The target is a putative toxin-antitoxin system antitoxin component (TIGR02293 family) from Chitinivorax, or possibly one domain of it.

Target sequence: MPQAKPFTFVAVEAQDDGDDYSRLSQLLAIPVNDELGLAEQISAGLPLAAVAMLTNAGIKRSEIISLVAPARTLQHRQSKGEPLNPEESERAVRLARVLTQAEVVFAEHEAAIAWLRRPLQRFNGKSPLDMLKTDVGCRLVENYLNEIDEGYAA

Starting minibinder: SKEELKKQKAAVEQKMEELAKKYNKLAAKIMKEDAELEKLEKKKGSKKDEKDIKKNEKKIKMTAKELSKVIEKFNEANKEHKKLQKLLKQ

A model of the two together, with the target as the first chain:
Amino acid sequence: MPQAKPFTFVAVEAQDDGDDYSRLSQLLAIPVNDELGLAEQISAGLPLAAVAMLTNAGIKRSEIISLVAPARTLQHRQSKGEPLNPEESERAVRLARVLTQAEVVFAEHEAAIAWLRRPLQRFNGKSPLDMLKTDVGCRLVENYLNEIDEGYAA
Amino acid sequence: SKEELKKQKAAVEQKMEELAKKYNKLAAKIMKEDAELEKLEKKKGSKKDEKDIKKNEKKIKMTAKELSKVIEKFNEANKEHKKLQKLLKQ
């Protein structure tokens, strides 16, 4: 019987780090409470429901295709009931983490989304979302969000 | 007591299993609705198509809300389960 692999909830040691994991759980359609649990979910592969939840949160389909997995790959996984692979899962987590961080920094979801799409001179005219195509670019975005939160960019 | 903790742990495990079943149904549902929305958006060209898109978007929002609630409840149950496991190891 071909089935989408059901998400198995295995008890893991929890380290409670607060509300960031609640938002990540919603955005990624997985129950996570800490970084270890998140790493295990990435290794197992995120459910395709994560893609639907990210688009429901306001991420465009074109942005998912650019940042997470090509359209043909997503169609293939949907038809087979397969999860994202670990690399695709890592890219989805990267997007969700940055969105969550931006929501905290700007205190409001719509402002976070608007900022993530805004071309910035510090990124040579690329948006923060465009920067997420690489790990280094993601780190630059995270660092800038930290600077904004600490008032450095003001 | 240790016997009471074991009963509480078993009850939490049963709740987690029930939530996992709800999760699987809702995850399959939202994936089906998301795929349908994608098809509708690729062929849009009429007022009927725009109405169908909005109807599907509303379905996705409702399913996402239900899925978020199941995930939240599972997170809460999982925390309780781990607490009980630690207490039983003492």

All the structures and binding effects described here are computed, and none has been measured.

## Variant 1: Tyr23 and Phe74

The binder gets valine in place of Tyr23 and leucine in place of Phe74. Tyr23, on its first helix, touches the target's Phe7 and Ala29 and hydrogen-bonds to the Ala29 backbone. Phe74, on its second helix, rests against the target's Phe9 and Pro31.

It seems from the prediction that this variant binds less strongly than the starting design, which stays. Val23 makes no lasting contact, and Leu74 keeps only Pro31. The smaller side chains probably cover less of this nonpolar patch, though either could be responsible.

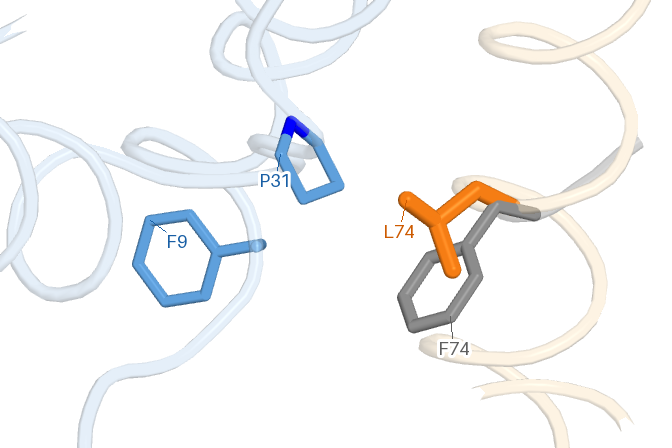
Leucine in place of Phe74, with the old side chain gray, the new one orange, and the target's Phe9 and Pro31 blue. Here and below, any dashes link polar atoms that lie close in one sampled model; some don't hold up in repeat predictions, and the text doesn't count them.

## Variant 2: Tyr23

Here the only substitution is asparagine in place of Tyr23, the ring beside the target's Phe7 and Ala29.

With asparagine, the predicted association deteriorates sharply. Asn23 still touches Phe7 but loses Ala29, and the binder's Asn75 lets go of the target's Ser25, Pro31 and Val32. Asparagine can form hydrogen bonds, but is probably too short to make the tyrosine's.

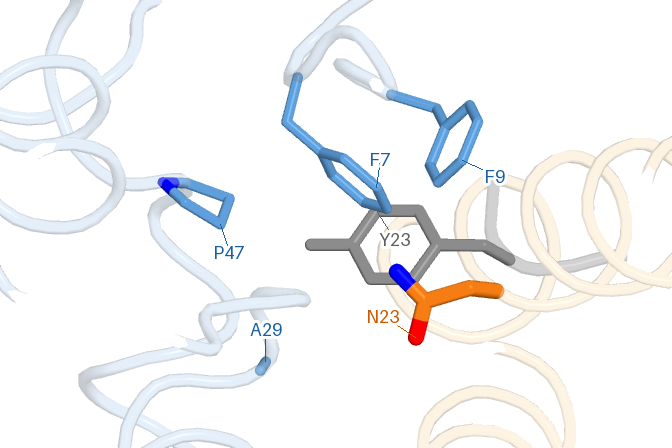
Asparagine in place of Tyr23, with the target's Phe7, Phe9, Ala29 and Pro47.

## Variant 3: Leu67

The second helix takes aspartate in place of Leu67, which lies against the target's Met53.

This variant probably binds far worse, and the prediction finds no reliable arrangement for the complex. Burying a charge against greasy methionine would cost aspartate its surrounding water with little in return.

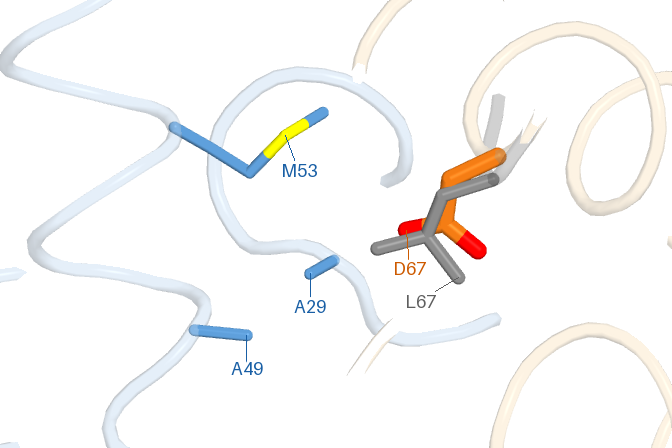
Aspartate in place of Leu67, with the target's Ala29, Ala49 and Met53.

## Variant 4: Glu38

The first helix gets valine in place of Glu38, which forms a salt bridge with the target's Arg61.

It seems that the valine variant binds more strongly in the model, and it becomes the best design so far. Val38 leans on Arg61, while the binder's Asn24 gains a hydrogen bond to the target's Phe7 backbone. Exposed salt bridges often contribute little, and arginine's hydrocarbon stem may offer valine a better contact.

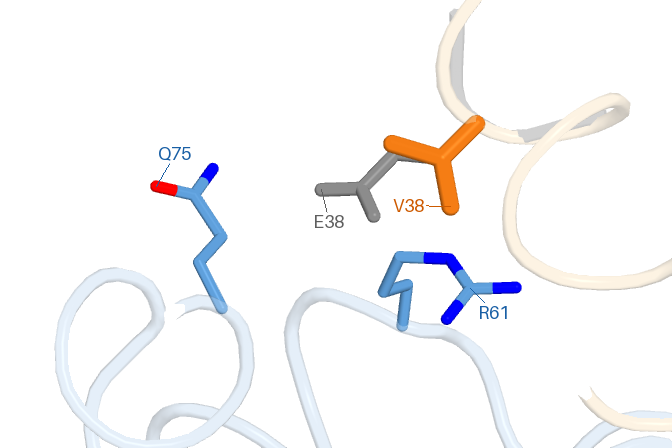
Valine in place of Glu38, with the target's Arg61 and Gln75.

## Variant 5: Ile30 and Lys32

This variant has serine in place of Ile30 and proline in place of Lys32. Ile30 sits against the target's Ala52, while Lys32 only grazes its Gln78.

With this pair, the computed association deteriorates greatly, and the binder has no dependable placement. Serine removes nonpolar bulk and proline tends to break a helix, so either could account for it.

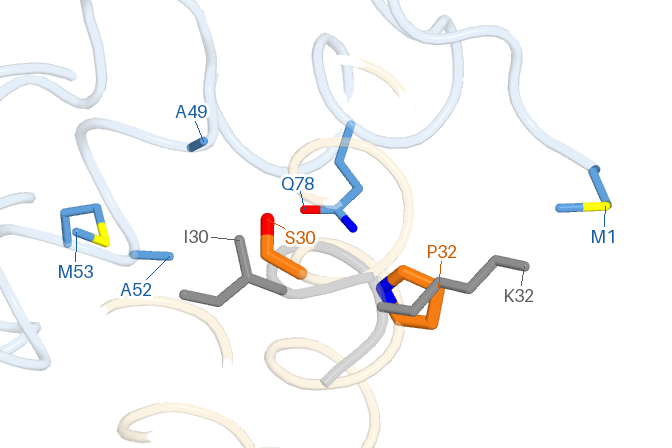
Serine in place of Ile30 and proline in place of Lys32, overlaid on the earlier design's pose near the target's Ala49, Ala52, Met53 and Gln78.

## Variant 6: Ile60 and Ile71

The second helix takes leucine in place of Ile60 and histidine in place of Ile71. Ile60 brushes the target's Asn56, and Ile71 nestles against its Ser25 and Ala29.

The variant is predicted to bind much worse, with the complex left uncertain. A polar ring at the more engaged position 71 is the likelier cause, but neither substitution is tested alone.

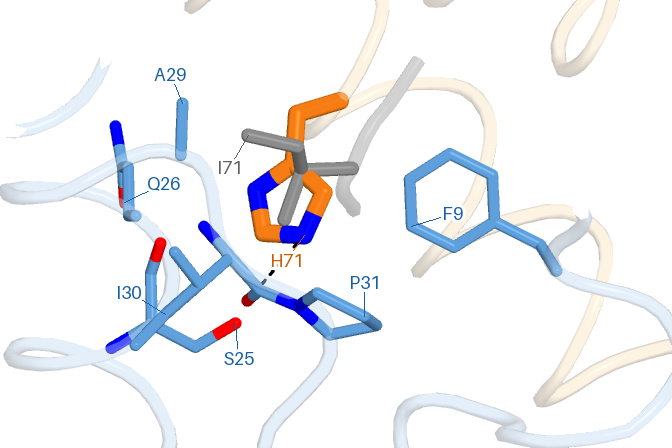
Histidine in place of Ile71, with the target's Ser25, Gln26, Ala29, Ile30 and Pro31.

## Variant 7: Leu67 and Phe74

Next come proline in place of Leu67 and tyrosine in place of Phe74. The leucine covers the target's Met53, and the phenylalanine now meets its Phe7, Phe9 and Pro31.

It seems that this variant's modelled binding falls far below that of the best design so far. Pro67 leaves Met53 and only skims the target's Ala29, while Tyr74 retains Phe9 and Pro31. Proline may distort the helix as well as abandoning Met53, so this says little about tyrosine.

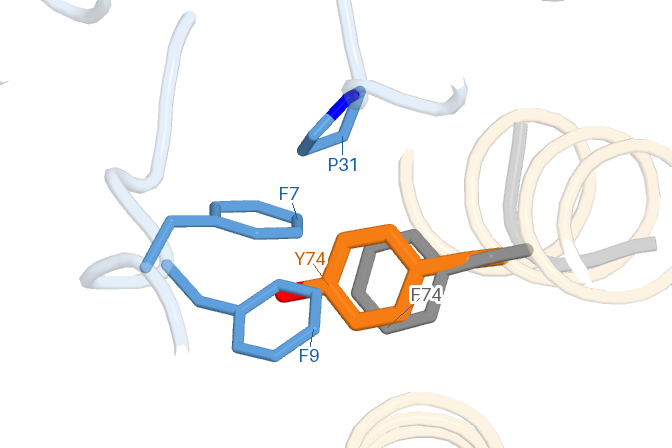
Tyrosine in place of Phe74, with the target's Phe7, Phe9 and Pro31.

## Variant 8: Ala20 and Ile71

The binder gets methionine in place of Ala20, which touches the target's Phe7, and tryptophan in place of Ile71, which touches its Ser25 and Ala29.

With both substitutions, the predicted association deteriorates steeply, and no trustworthy complex emerges. Both add bulk, so crowding at either site is plausible. Like histidine, tryptophan may be the wrong shape for position 71.

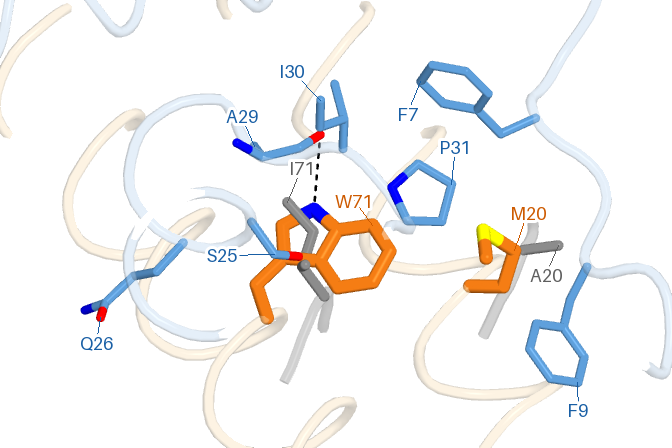
Tryptophan in place of Ile71 and methionine in place of Ala20, with target residues including Phe7, Phe9, Ser25 and Ala29.

## Variant 9: Ala27

The first helix takes aspartate in place of Ala27, which is in faint contact with the target's Ala49.

The aspartate variant probably binds far worse, according to the model. Asp27 only brushes the target's Pro47 and Ala49, and the binder's Met31 and Asp34 lose their hold on Ala49 and Ala52 respectively. An unpartnered charge on this nonpolar surface may unsettle its neighbours.

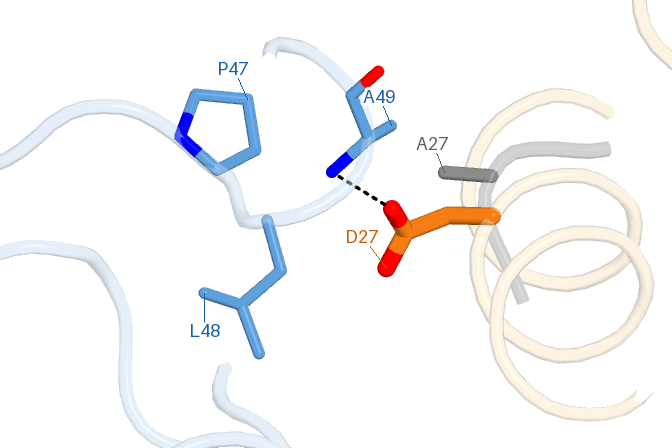
Aspartate in place of Ala27, with the target's Pro47, Leu48 and Ala49.

## Variant 10: Tyr23 and Asn78

This variant carries aspartate in place of Tyr23 and serine in place of Asn78. The tyrosine touches the target's Phe7 and bonds to its Ala29 backbone, while the asparagine lightly meets its Val12 and Asn33.

It seems that the pair binds much less strongly in the prediction than the best design so far. Ser78 gains a hydrogen bond to Asn33, but Asp23 merely grazes the target's Ala29 and Pro31. Given the earlier result with asparagine, losing the tyrosine is the likelier cause.

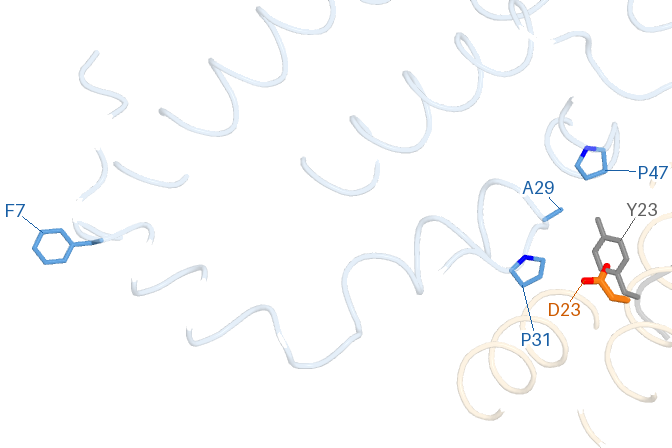
Aspartate in place of Tyr23, with the target's Phe7, Ala29, Pro31 and Pro47.

## Variant 11: Lys15 and Ala27

The first helix gets tyrosine in place of Lys15 and valine in place of Ala27. Lys15 has no regular partner on the target, and Ala27 just reaches the target's Ala49.

With these substitutions, the predicted association improves, and both carry forward in the best design so far. Val27 settles against Ala49, as does the binder's Ile30, and Tyr23 adds the target's Pro31. Tyr15 makes no lasting contact. Valine plausibly fills a nonpolar gap that aspartate did not suit, although the gain cannot be assigned to it alone.

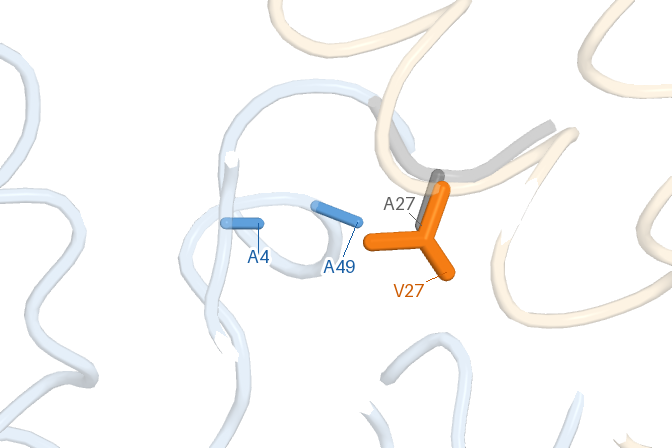
Valine in place of Ala27, with the target's Ala4 and Ala49.

## Variant 12: Tyr23

Now the binder has serine in place of Tyr23, which touches the target's Phe7, Ala29 and Pro31 and bonds to the Ala29 backbone.

The serine variant is expected to bind far worse. Ser23 touches only the target's Phe9, and the binder's Val27, Ile30 and Val38 all lose contacts. Tyrosine's reach, ring and hydroxyl together may help seat the whole helix.

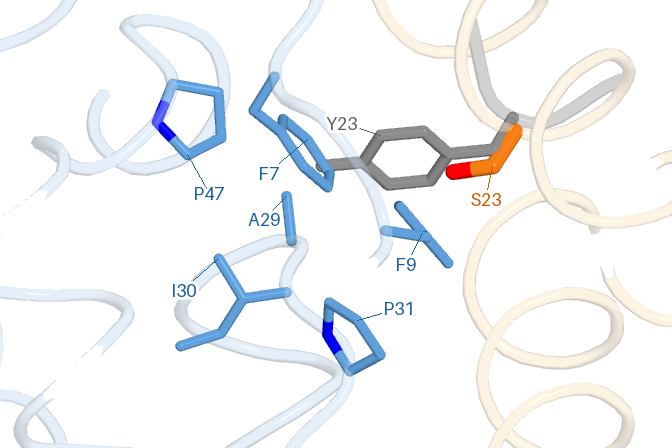
Serine in place of Tyr23, with target residues including Phe7, Phe9, Ala29 and Pro31.

## Variant 13: Val38

This variant restores glutamate in place of Val38, which rests against the target's Arg61.

It seems that the glutamate variant binds less strongly in the model, so valine stays. Glu38 only skims the target's Arg61 and Gln75, without recovering its salt bridge. Both comparisons suggest that close nonpolar contact serves this position better than an opposite charge.

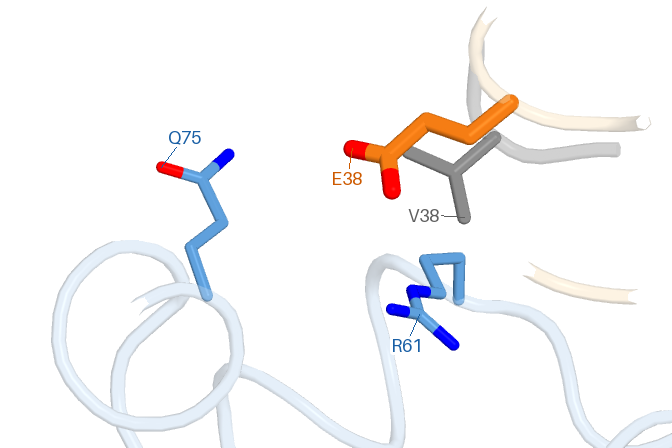
Glutamate in place of Val38, with the target's Arg61 and Gln75.

## Variant 14: Met31

The first helix takes glutamate in place of Met31, which lies against the target's Ala4, Leu48 and Ala49.

With glutamate, the computed association improves, making this the best design so far. Glu31 still touches Leu48 and Ala49 and now hydrogen-bonds to their backbone. The binder shifts, bringing its Ile71 against the target's Ile30 and its Phe74 away from Phe9. Leu48 and Ala49 begin a target helix, where free backbone NH groups welcome a carboxylate. That may be why an acid suits position 31 but not position 27.

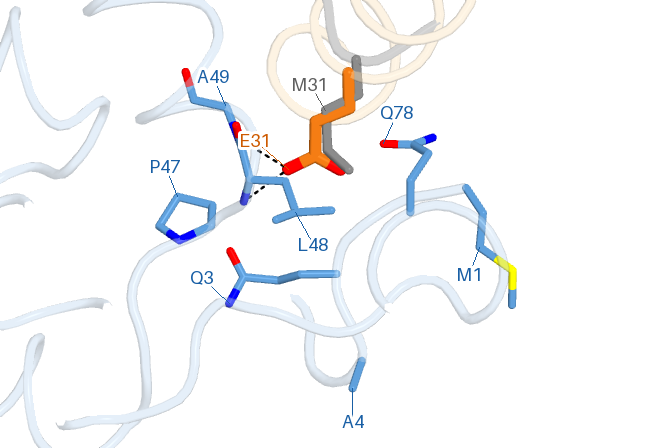
Glutamate in place of Met31, with target residues including Ala4, Pro47, Leu48 and Ala49.

## Variant 15: Ala28

The binder gets arginine in place of Ala28, which has no consistent contact with the target.

The arginine variant probably binds about equally in the model, and is not carried forward. Arg28 finds no steady partner either, which may explain the tolerance. The binder's Ile71 slips off the target's Ile30 without apparent cost.

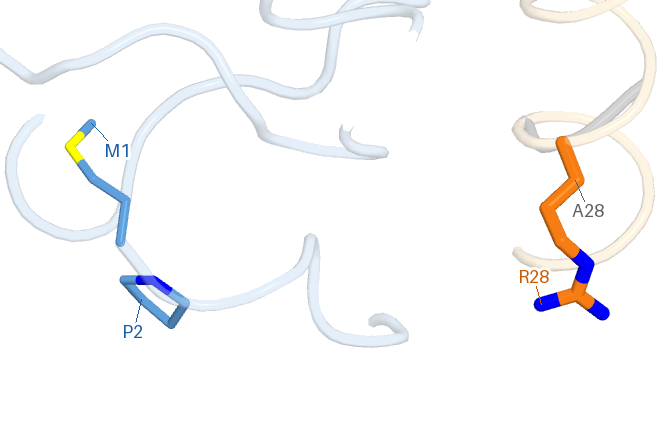
Arginine in place of Ala28, with the target's Met1 and Pro2.

## Variant 16: Met16

The first helix takes isoleucine in place of Met16, which makes no sustained contact with the target.

It seems that the isoleucine variant's predicted binding about matches the best design so far, so methionine stays. Ile16 also remains out of contact. The binder shifts, its Asn75 replaces its Asn78 in bonding to the target's Asn33, and its Ile71 leaves the target's Ile30. The local contacts do not explain this movement.

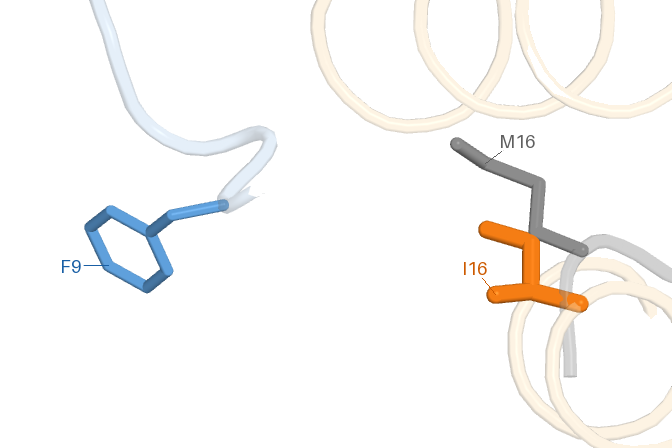
Isoleucine in place of Met16, with the target's Phe9.

## What this target wants

The best design overall is variant 14, which carries Tyr15, Val27, Glu31 and Val38. It is predicted to bind far better than the starting design, with a confidently modelled interface.

Final sequence: SKEELKKQKAAVEQYMEELAKKYNKLVAKIEKEDAELVKLEKKKGSKKDEKDIKKNEKKIKMTAKELSKVIEKFNEANKEHKKLQKLLKQ

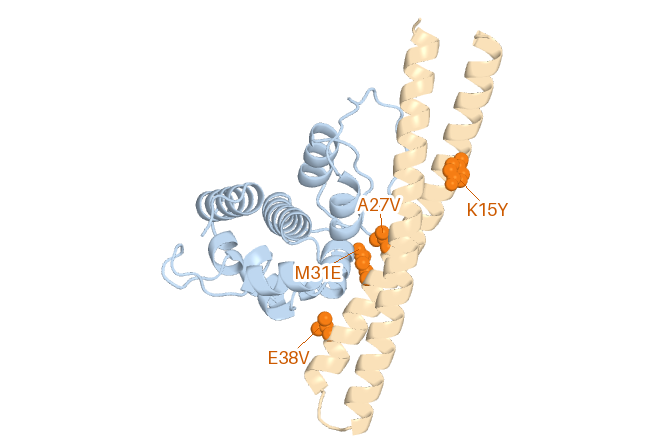
The final complex, with the target pale blue, the binder pale orange, and side chains that differ from the start as orange spheres.

On the binder's first helix, the predictions favor tyrosine at 23, covering the target's Ala29 and Pro31 and bonding to the Ala29 backbone. They favor glutamate at 31 for the backbone of the target's Leu48 and Ala49, and valine at 38 against its Arg61, which forms salt bridges with the binder's Asp34 and Glu41. Nonpolar Val27 and Ile30 suit the target's surface around Ala49 and Ala52, though both are judged from paired substitutions.

On the second helix, the predictions favor leucine at 67 against the target's Met53. Less directly, they support keeping Ile71 against the target's Ser25, Ala29 and Ile30, and Phe74 against its Pro31. The binder's Asn75, Asn78 and Lys82 add polar links to the target's Ser25 and its loop from Val32 to Asp34, though their value is not tested separately.

The predictions argue against small replacements for Tyr23 and against aspartate at 27 or 67. Prolines within the helices and rings at 71 also look risky, although each came with another substitution. Positions 16 and 28 tolerate the substitutions tried, with no predicted gain.